Editing a minibinder against an RloB domain protein

The starting design is an 80-residue, three-helix minibinder that lays its third helix across an RloB domain-containing protein from Actinomadura. Nothing here has been assayed: the structures and all effects on binding are a model's predictions.

Target sequence: MTSKGKNRKRGAPARSTSSRPRDQYGQNRRSLVVTVVCEGKTERDYLSCLNDEAGQEGRFFINLAPASQPNQGFKPEKAVQQAIEAKKQLPAADKKQVWVVFDRDENTDIPRAFRLADVHNIEVAFSAPSFDLWLWLHFAPGLPSQSSNDQILRSLNAVAGFEYYGKRSGGKSSNSNPKRLNDKQRSVLWGKRVDAVRLARKLVDRCWEGHCEAKQKPAESGHADNCDPLRRDTQTDFYRLMELLRVADRSERRHRRSS

Starting binder: MSEEEELKEVKKRIKKIIKQIEKELKELTPKQKEKLKEKIEKLKELKKEFKENKDDLEIGYHIQYFLQFILHKVEQVKDE

Computed backbone of the complex, before any changes:
Amino acid sequence: MTSKGKNRKRGAPARSTSSRPRDQYGQNRRSLVVTVVCEGKTERDYLSCLNDEAGQEGRFFINLAPASQPNQGFKPEKAVQQAIEAKKQLPAADKKQVWVVFDRDENTDIPRAFRLADVHNIEVAFSAPSFDLWLWLHFAPGLPSQSSNDQILRSLNAVAGFEYYGKRSGGKSSNSNPKRLNDKQRSVLWGKRVDAVRLARKLVDRCWEGHCEAKQKPAESGHADNCDPLRRDTQTDFYRLMELLRVADRSERRHRRSS
Amino acid sequence: MSEEEELKEVKKRIKKIIKQIEKELKELTPKQKEKLKEKIEKLKELKKEFKENKDDLEIGYHIQYFLQFILHKVEQVKDE
Repeated sequence: MTSKGKNRKRGAPARSTSSRPRDQYGQNRRSLVVTVVCEGKTERDYLSCLNDEAGQEGRFFINLAPASQPNQGFKPEKAVQQAIEAKKQLPAADKKQVWVVFDRDENTDIPRAFRLADVHNIEVAFSAPSFDLWLWLHFAPGLPSQSSNDQILRSLNAVAGFEYYGKRSGGKSSNSNPKRLNDKQRSVLWGKRVDAVRLARKLVDRCWEGHCEAKQKPAESGHADNCDPLRRDTQTDFYRLMELLRVADRSERRHRRSS
Repeated sequence: MSEEEELKEVKKRIKKIIKQIEKELKELTPKQKEKLKEKIEKLKELKKEFKENKDDLEIGYHIQYFLQFILHKVEQVKDE
């Protein structure tokens, strides 16, 4: 097994503009294109890091749609509508993986958004209360007990490099978006992604045990079919996207049961 | 949609994204541009590919995807 140095960060793009099928005379492998519409810019910053760190290896590419994220962002149902529109603009081979990322927050359109996504075969990475939980899971010492976004932000603000995340500097000179992720933050998050996936999966398992009480587990989503997303608390499905991209596989293989 | 119509739409999106990237790049400091050095070089490469492969739909989608990623990186650096 050869090591993978840091070639991605130094290089011009490793791949030319040639066709995605490698060779019409040999075995073809197609890079996985995953189209993602996000509620806000924080999620796009995170996914962009995955492209930089692992996407250039040719196994996947994350297509962030629409091209520019509006400052207001998209409420859940609108995000799904954007994903439907983005899906129409894809070649047939790339329509298999279209995702939306949105939060429970105070949104009232969650049931409609889930129904619309299901009808159009759009995957949902849902976080309750918000994507800030996913970020916190990179640093959490164990399963979190925070139930509100304010509590999660306070915990995250205690992490070196995240002291001002989510804080707007009134009157001060800072013009930074309070929830953008800078280079240093993204690098730290990349290094801790395996821990985040592990904890997120455990949180979904806990939902199964206490909230869903279904007799059958696991479904592909990790939730029972009768699990009401509005009743979910302190959990996130974002890890499913990380697993699709296989950016955290090594640690997960160590934790699988032997059957 | 016919393949010809699809290609026309892809070309339109590519041109729009390039215009937006170049607009945003003008607003960056030299230090910010240095952070994006590799993305700026990729942009030049993609523009050349676009000019040289105007009738290839698969290459068009490839170019569109990478341009969208570059635009995001530019906007990200601008906001830092």

Early in helix 3, the binder's Y65, F66 and F69 gather around the target's F61. Alongside them, binder Q68 hydrogen bonds to a target strand, and binder L71 rests on target A67. From H72 onward the binder turns polar, meeting the target's D45, D52, R180 and R186. Each step edits the incumbent, the best design so far.

Step 1, L71M in helix 3, is expected to hurt badly. Leucine leans on the target's A67, whereas with methionine the binder cannot be placed reliably. Both are hydrophobic, so leucine's branched shape may be what matters.

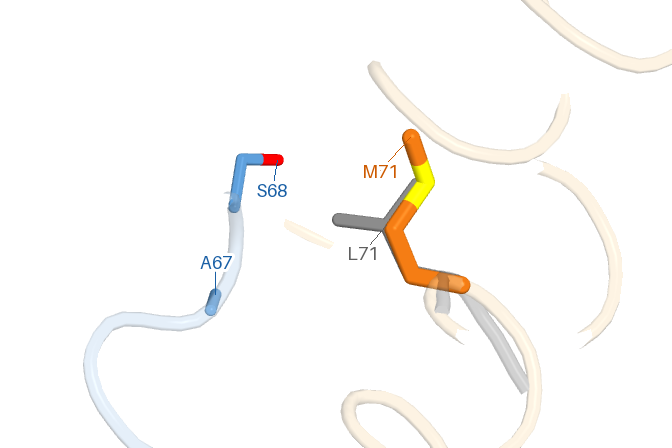
L71M near target A67 and S68, with the old side chain gray, the new one orange and target residues blue. Here and below, any dashes link polar atoms that lie close in one sampled model; the text counts only contacts that most of the models share.

Step 2 makes E49L in helix 2, and the result is expected to be a weaker binder. The glutamate has no lasting partner on the target. Leucine finds the target's M1 and Y25, but the binder shifts, perhaps at a cost to the main interface.

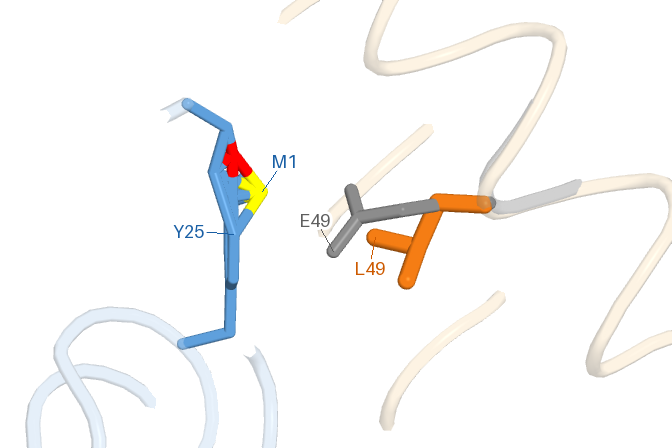
E49L with target M1 and Y25.

Step 3 combines Q68L, L71I and D79T in helix 3, which together are expected to hurt greatly. Leucine cannot make glutamine's hydrogen bonds to target N63 and the L64 backbone, and settles against target F61. Isoleucine loses target A67, and threonine only grazes target R180, where aspartate forms a salt bridge. The binder moves, and its Q76 lets go of target R186. No single edit can be blamed.

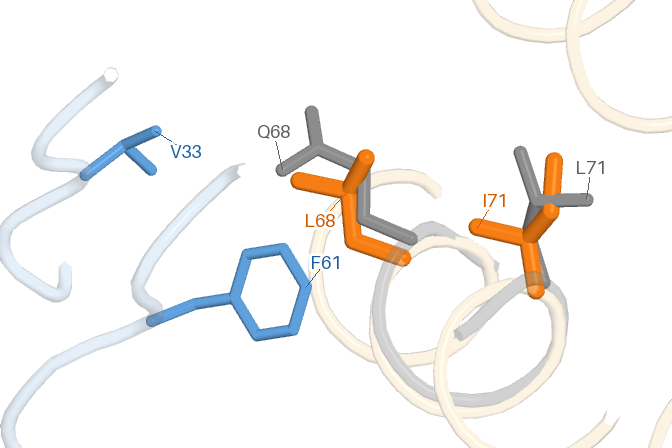
Q68L and L71I with target V33 and F61.

With F69L in mid-helix 3, step 4 is expected to give a much weaker binder. The smaller leucine keeps the target's N51 and F61 but loses S48. As the binder shifts, its E75 gains packing against target S68, while its Q68 loses both hydrogen bonds to the strand. The ring may help hold its neighbor in register.

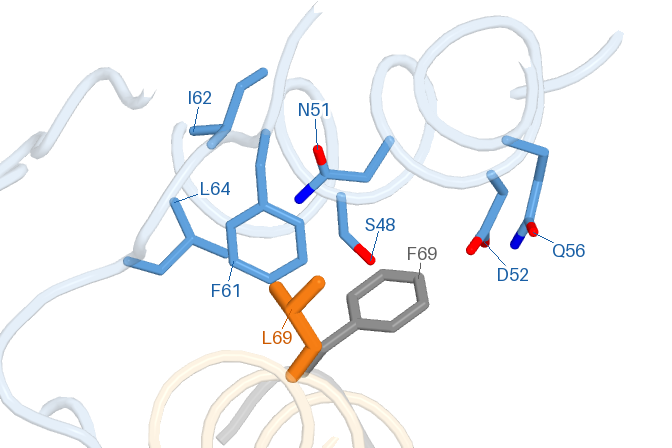
F69L among target S48, N51, D52 and F61.

Step 5 brings E45Q in helix 2 together with I59F and Y65K in helix 3, and is expected to hurt severely. No dependable binding arrangement emerges. Of the original residues, only Y65 steadily engages the target, nestling among V33, F61, N63 and L90 and hydrogen bonding to D94. Lysine seems a poor fit for that largely hydrophobic patch, though the other edits may contribute.

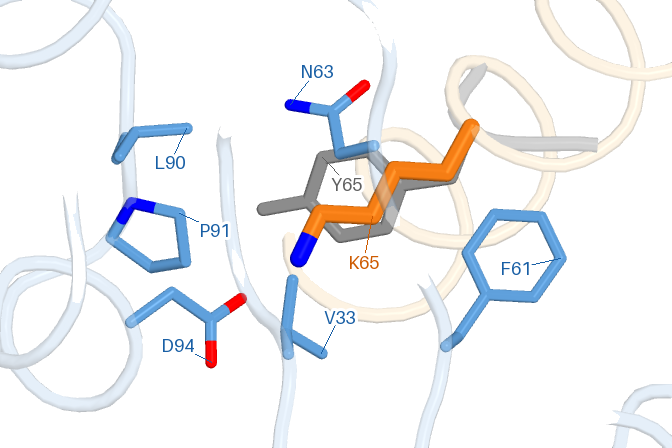
Y65K among target V33, F61, N63, L90 and D94.

E38D, in step 6, is expected to make little difference. Neither acid at this helix 2 position holds on to the target, and the edit is not kept.

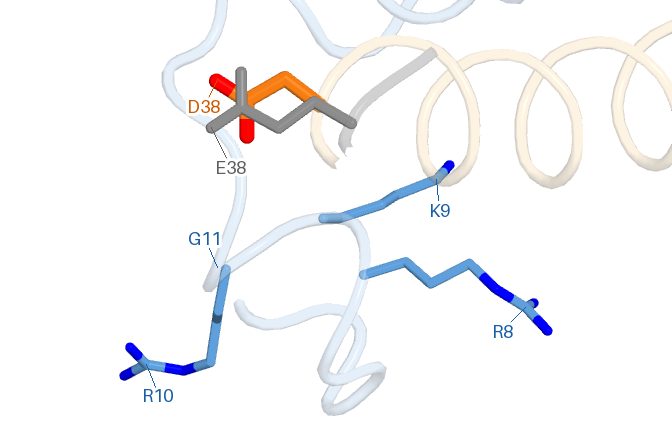
E38D near target R8, K9, R10 and G11.

Step 7 tries Q68R in helix 3, which is expected to be a far weaker binder. Glutamine's hydrogen bonds to the strand give way to packing on target F61 and a salt bridge with target D94, and the binder sits differently. Arginine is probably too long for the original spot.

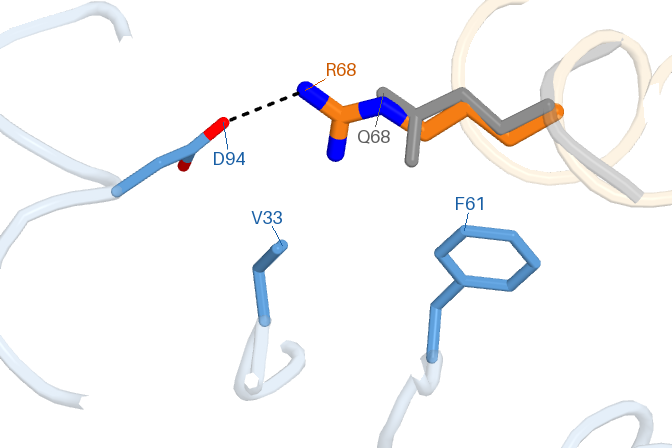
Q68R with target V33, F61 and D94.

In step 8, I59V near the start of helix 3 is expected to hurt a great deal. The isoleucine has no consistent target contact, yet removing one methyl group leaves the binder's placement uncertain. The contacts do not explain this.

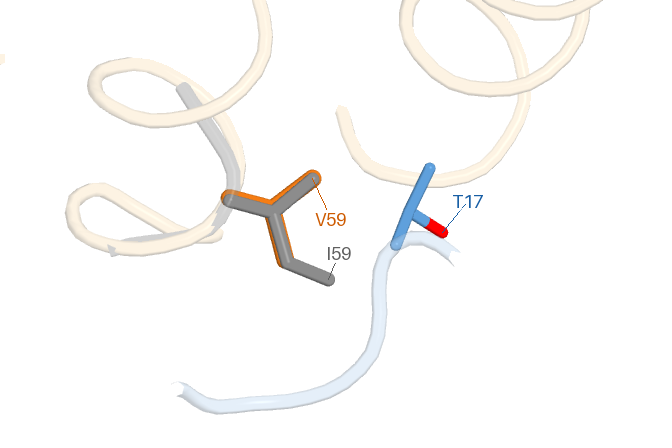
I59V with target T17.

Step 9 joins E38D, Y65D and F69L, giving what is expected to be a much weaker binder. The variant lacks two of the rings around target F61 and finds no clear seat. Aspartate would also put negative charge near target D94, but F69L is damaging alone, so the share due to Y65D is unknown.

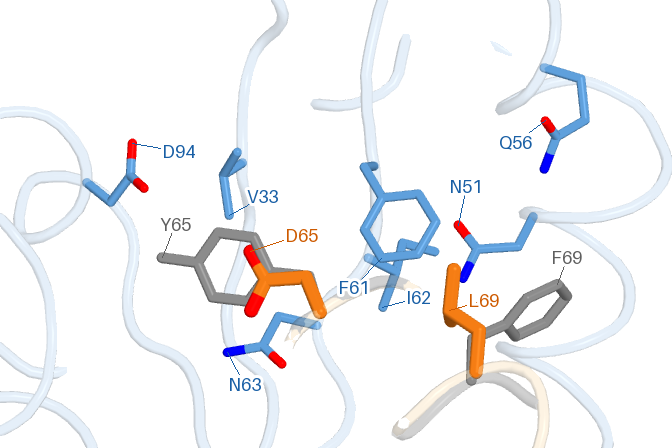
Y65D and F69L with target V33, N51, F61, N63 and D94.

Q20F in helix 1, with I59V and Q76A in helix 3, makes up step 10 and is expected to hurt heavily. Alanine cannot reproduce Q76's hydrogen bonds to target D45 and R186, while the other two positions have no regular target partner. The complex is not reliably modelled, which I59V alone could account for.

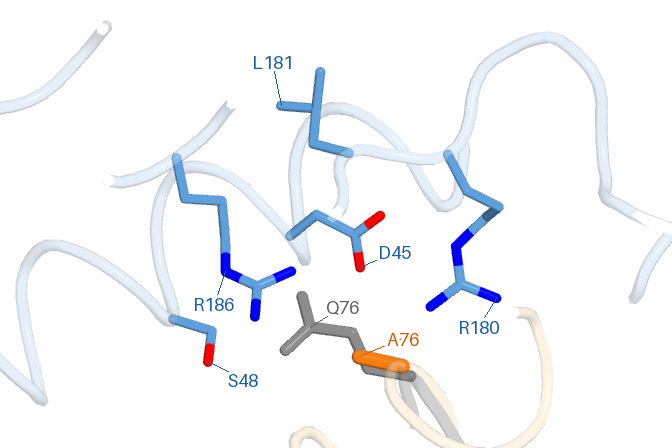
Q76A with target D45, S48, R180, L181 and R186.

Step 11, I17L in helix 1, is expected to yield a far weaker binder. I17 has no persistent contact with the target, and the variant has no trustworthy placement. The interface offers no explanation, though packing between the binder's own helices might be disturbed.

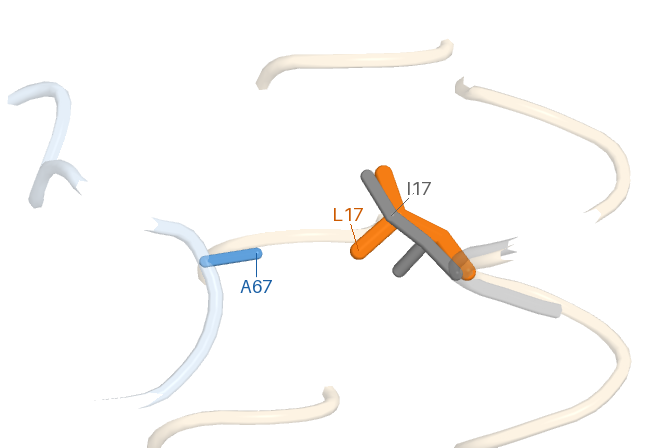
I17L with target A67.

Step 12 returns to helix 3 with L71A, which is expected to hurt sharply. Alanine removes most of the side chain that meets target A67, and where the binder sits becomes unclear. Taken with L71M, this suggests that both size and shape count here.

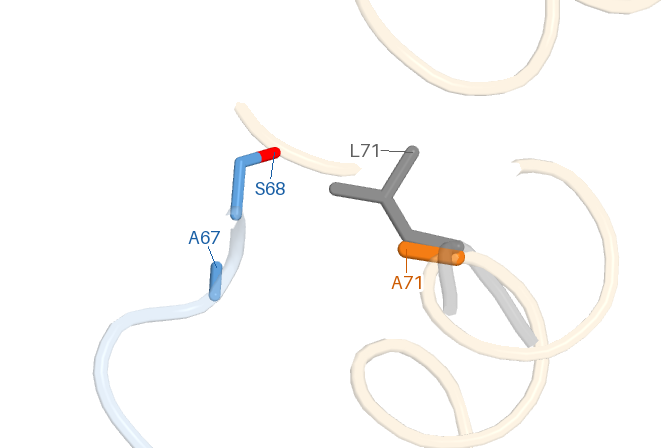
L71A near target A67 and S68.

Step 13 makes Q68N in helix 3, and this is expected to be a stronger binder. Asparagine is one carbon shorter but keeps the amide, the hydrogen bonds to target N63 and the L64 backbone, and the contact with target A67. Next door, binder F69 gains packing against target D52. A shorter amide may let the helix sit more snugly while preserving bonds that the leucine and arginine variants lose. This design replaces the start as the incumbent.

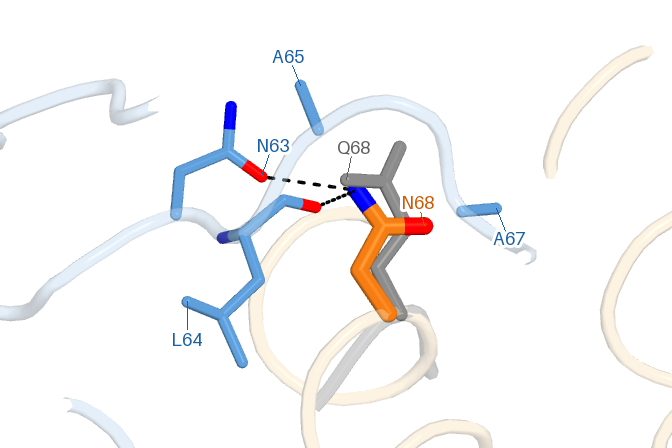
Q68N with target N63, L64, A65 and A67.

Step 14 adds E80M at the binder's tail and is expected to hurt considerably. Methionine still touches target N182 and removes a like charge near target D183, but forfeits the salt bridge to target R186. Binder F69 also loses target D52, and binder H72 its hydrogen bond to target D45. The acid may help pin this end down.

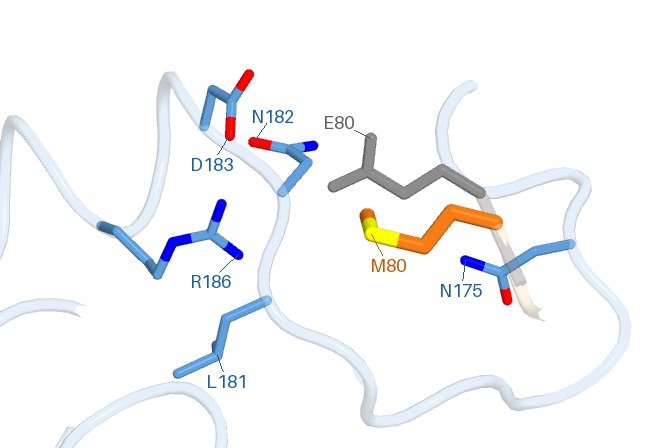
E80M with target N182, D183 and R186.

With K42N in helix 2, step 15 is expected to leave binding about the same. A hydrogen bond to the backbone of target Q24 is exchanged for contact with target P21, apparently an even trade. The incumbent keeps its lysine.

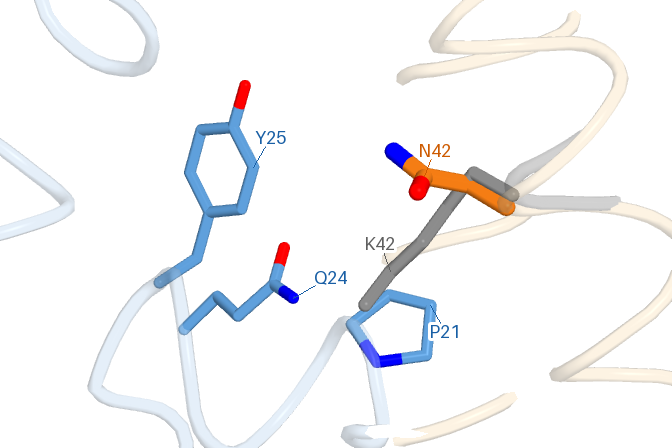
K42N with target P21, Q24 and Y25.

The F69M variant of step 16 is expected to be a much weaker binder. Phenylalanine spans the target's S48, N51, D52 and F61, while methionine retains only F61. Further along, binder Q76 and E80 lose their packing against target D45 and N182, respectively. As with leucine, a hydrophobic chain seems no substitute for a flat ring.

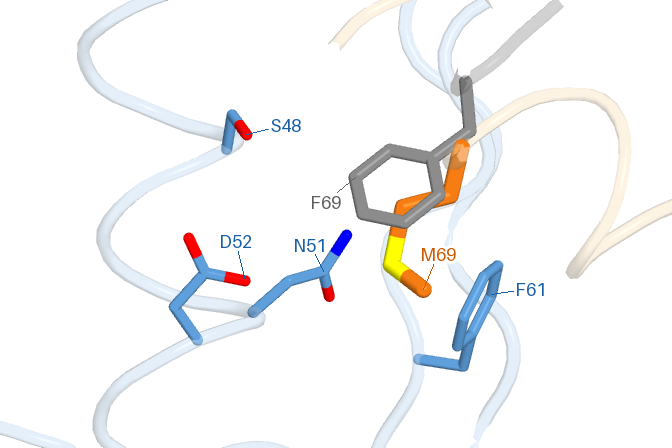
F69M with target S48, N51, D52 and F61.

Step 17 combines D55K in the loop before helix 3 with H62F and F69H in the helix, and the set is expected to help. Position 55 has no steady partner before or after. H62 only brushes the target's D23, Y25 and R30, whereas F62 lies against R30. H69 keeps ring packing with target S48, N51 and F61, and adds hydrogen bonds to S48, N51 and D52. A polar ring plausibly suits this partly polar patch, but no edit is tested alone, so the credit belongs to the set. All three are kept.

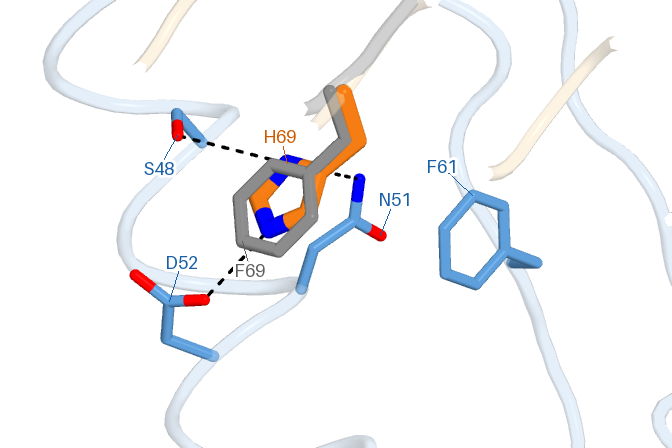
F69H with target S48, N51, D52 and F61.

The best design overall carries D55K, H62F, Q68N and F69H. Its interface is modelled with confidence, and it is expected to be a much stronger binder than the start.

Final binder: MSEEEELKEVKKRIKKIIKQIEKELKELTPKQKEKLKEKIEKLKELKKEFKENKKDLEIGYFIQYFLNHILHKVEQVKDE

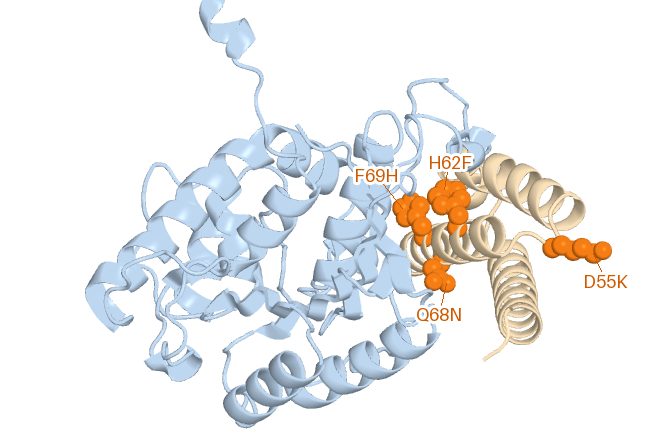
The whole final complex, with the target pale blue, the binder pale orange and the changed side chains as orange spheres.

For this target, the predictions favor an interface carried by helix 3, aromatic at one end and polar at the other. Binder Y61, Y65 and F66 cover the patch formed by target V33, F61, L90 and P91, and binder F62 meets target R30. Binder position 68 does best with a short amide that hydrogen bonds to target N63. Position 69 favors a ring, with histidine in the best design, and position 71 favors leucine.

At the polar end, the favored design pairs binder H72 with target D45, binder K39 and K73 with target D52, binder Q76 with target R186, and binder D79 with target K41 and R180, though none of these binder residues is edited alone. Glutamate is preferred to methionine at binder position 80, even though its salt bridge is absent from the final model.

The predictions argue against a long cation at binder position 68, ringless chains at 69, and methionine or alanine at 71. Replacing binder Y65 with a charge also looks risky, though it is tried only in combination. They favor leaving the binder's I17 and I59 alone, since even mild edits there are expected to hurt badly.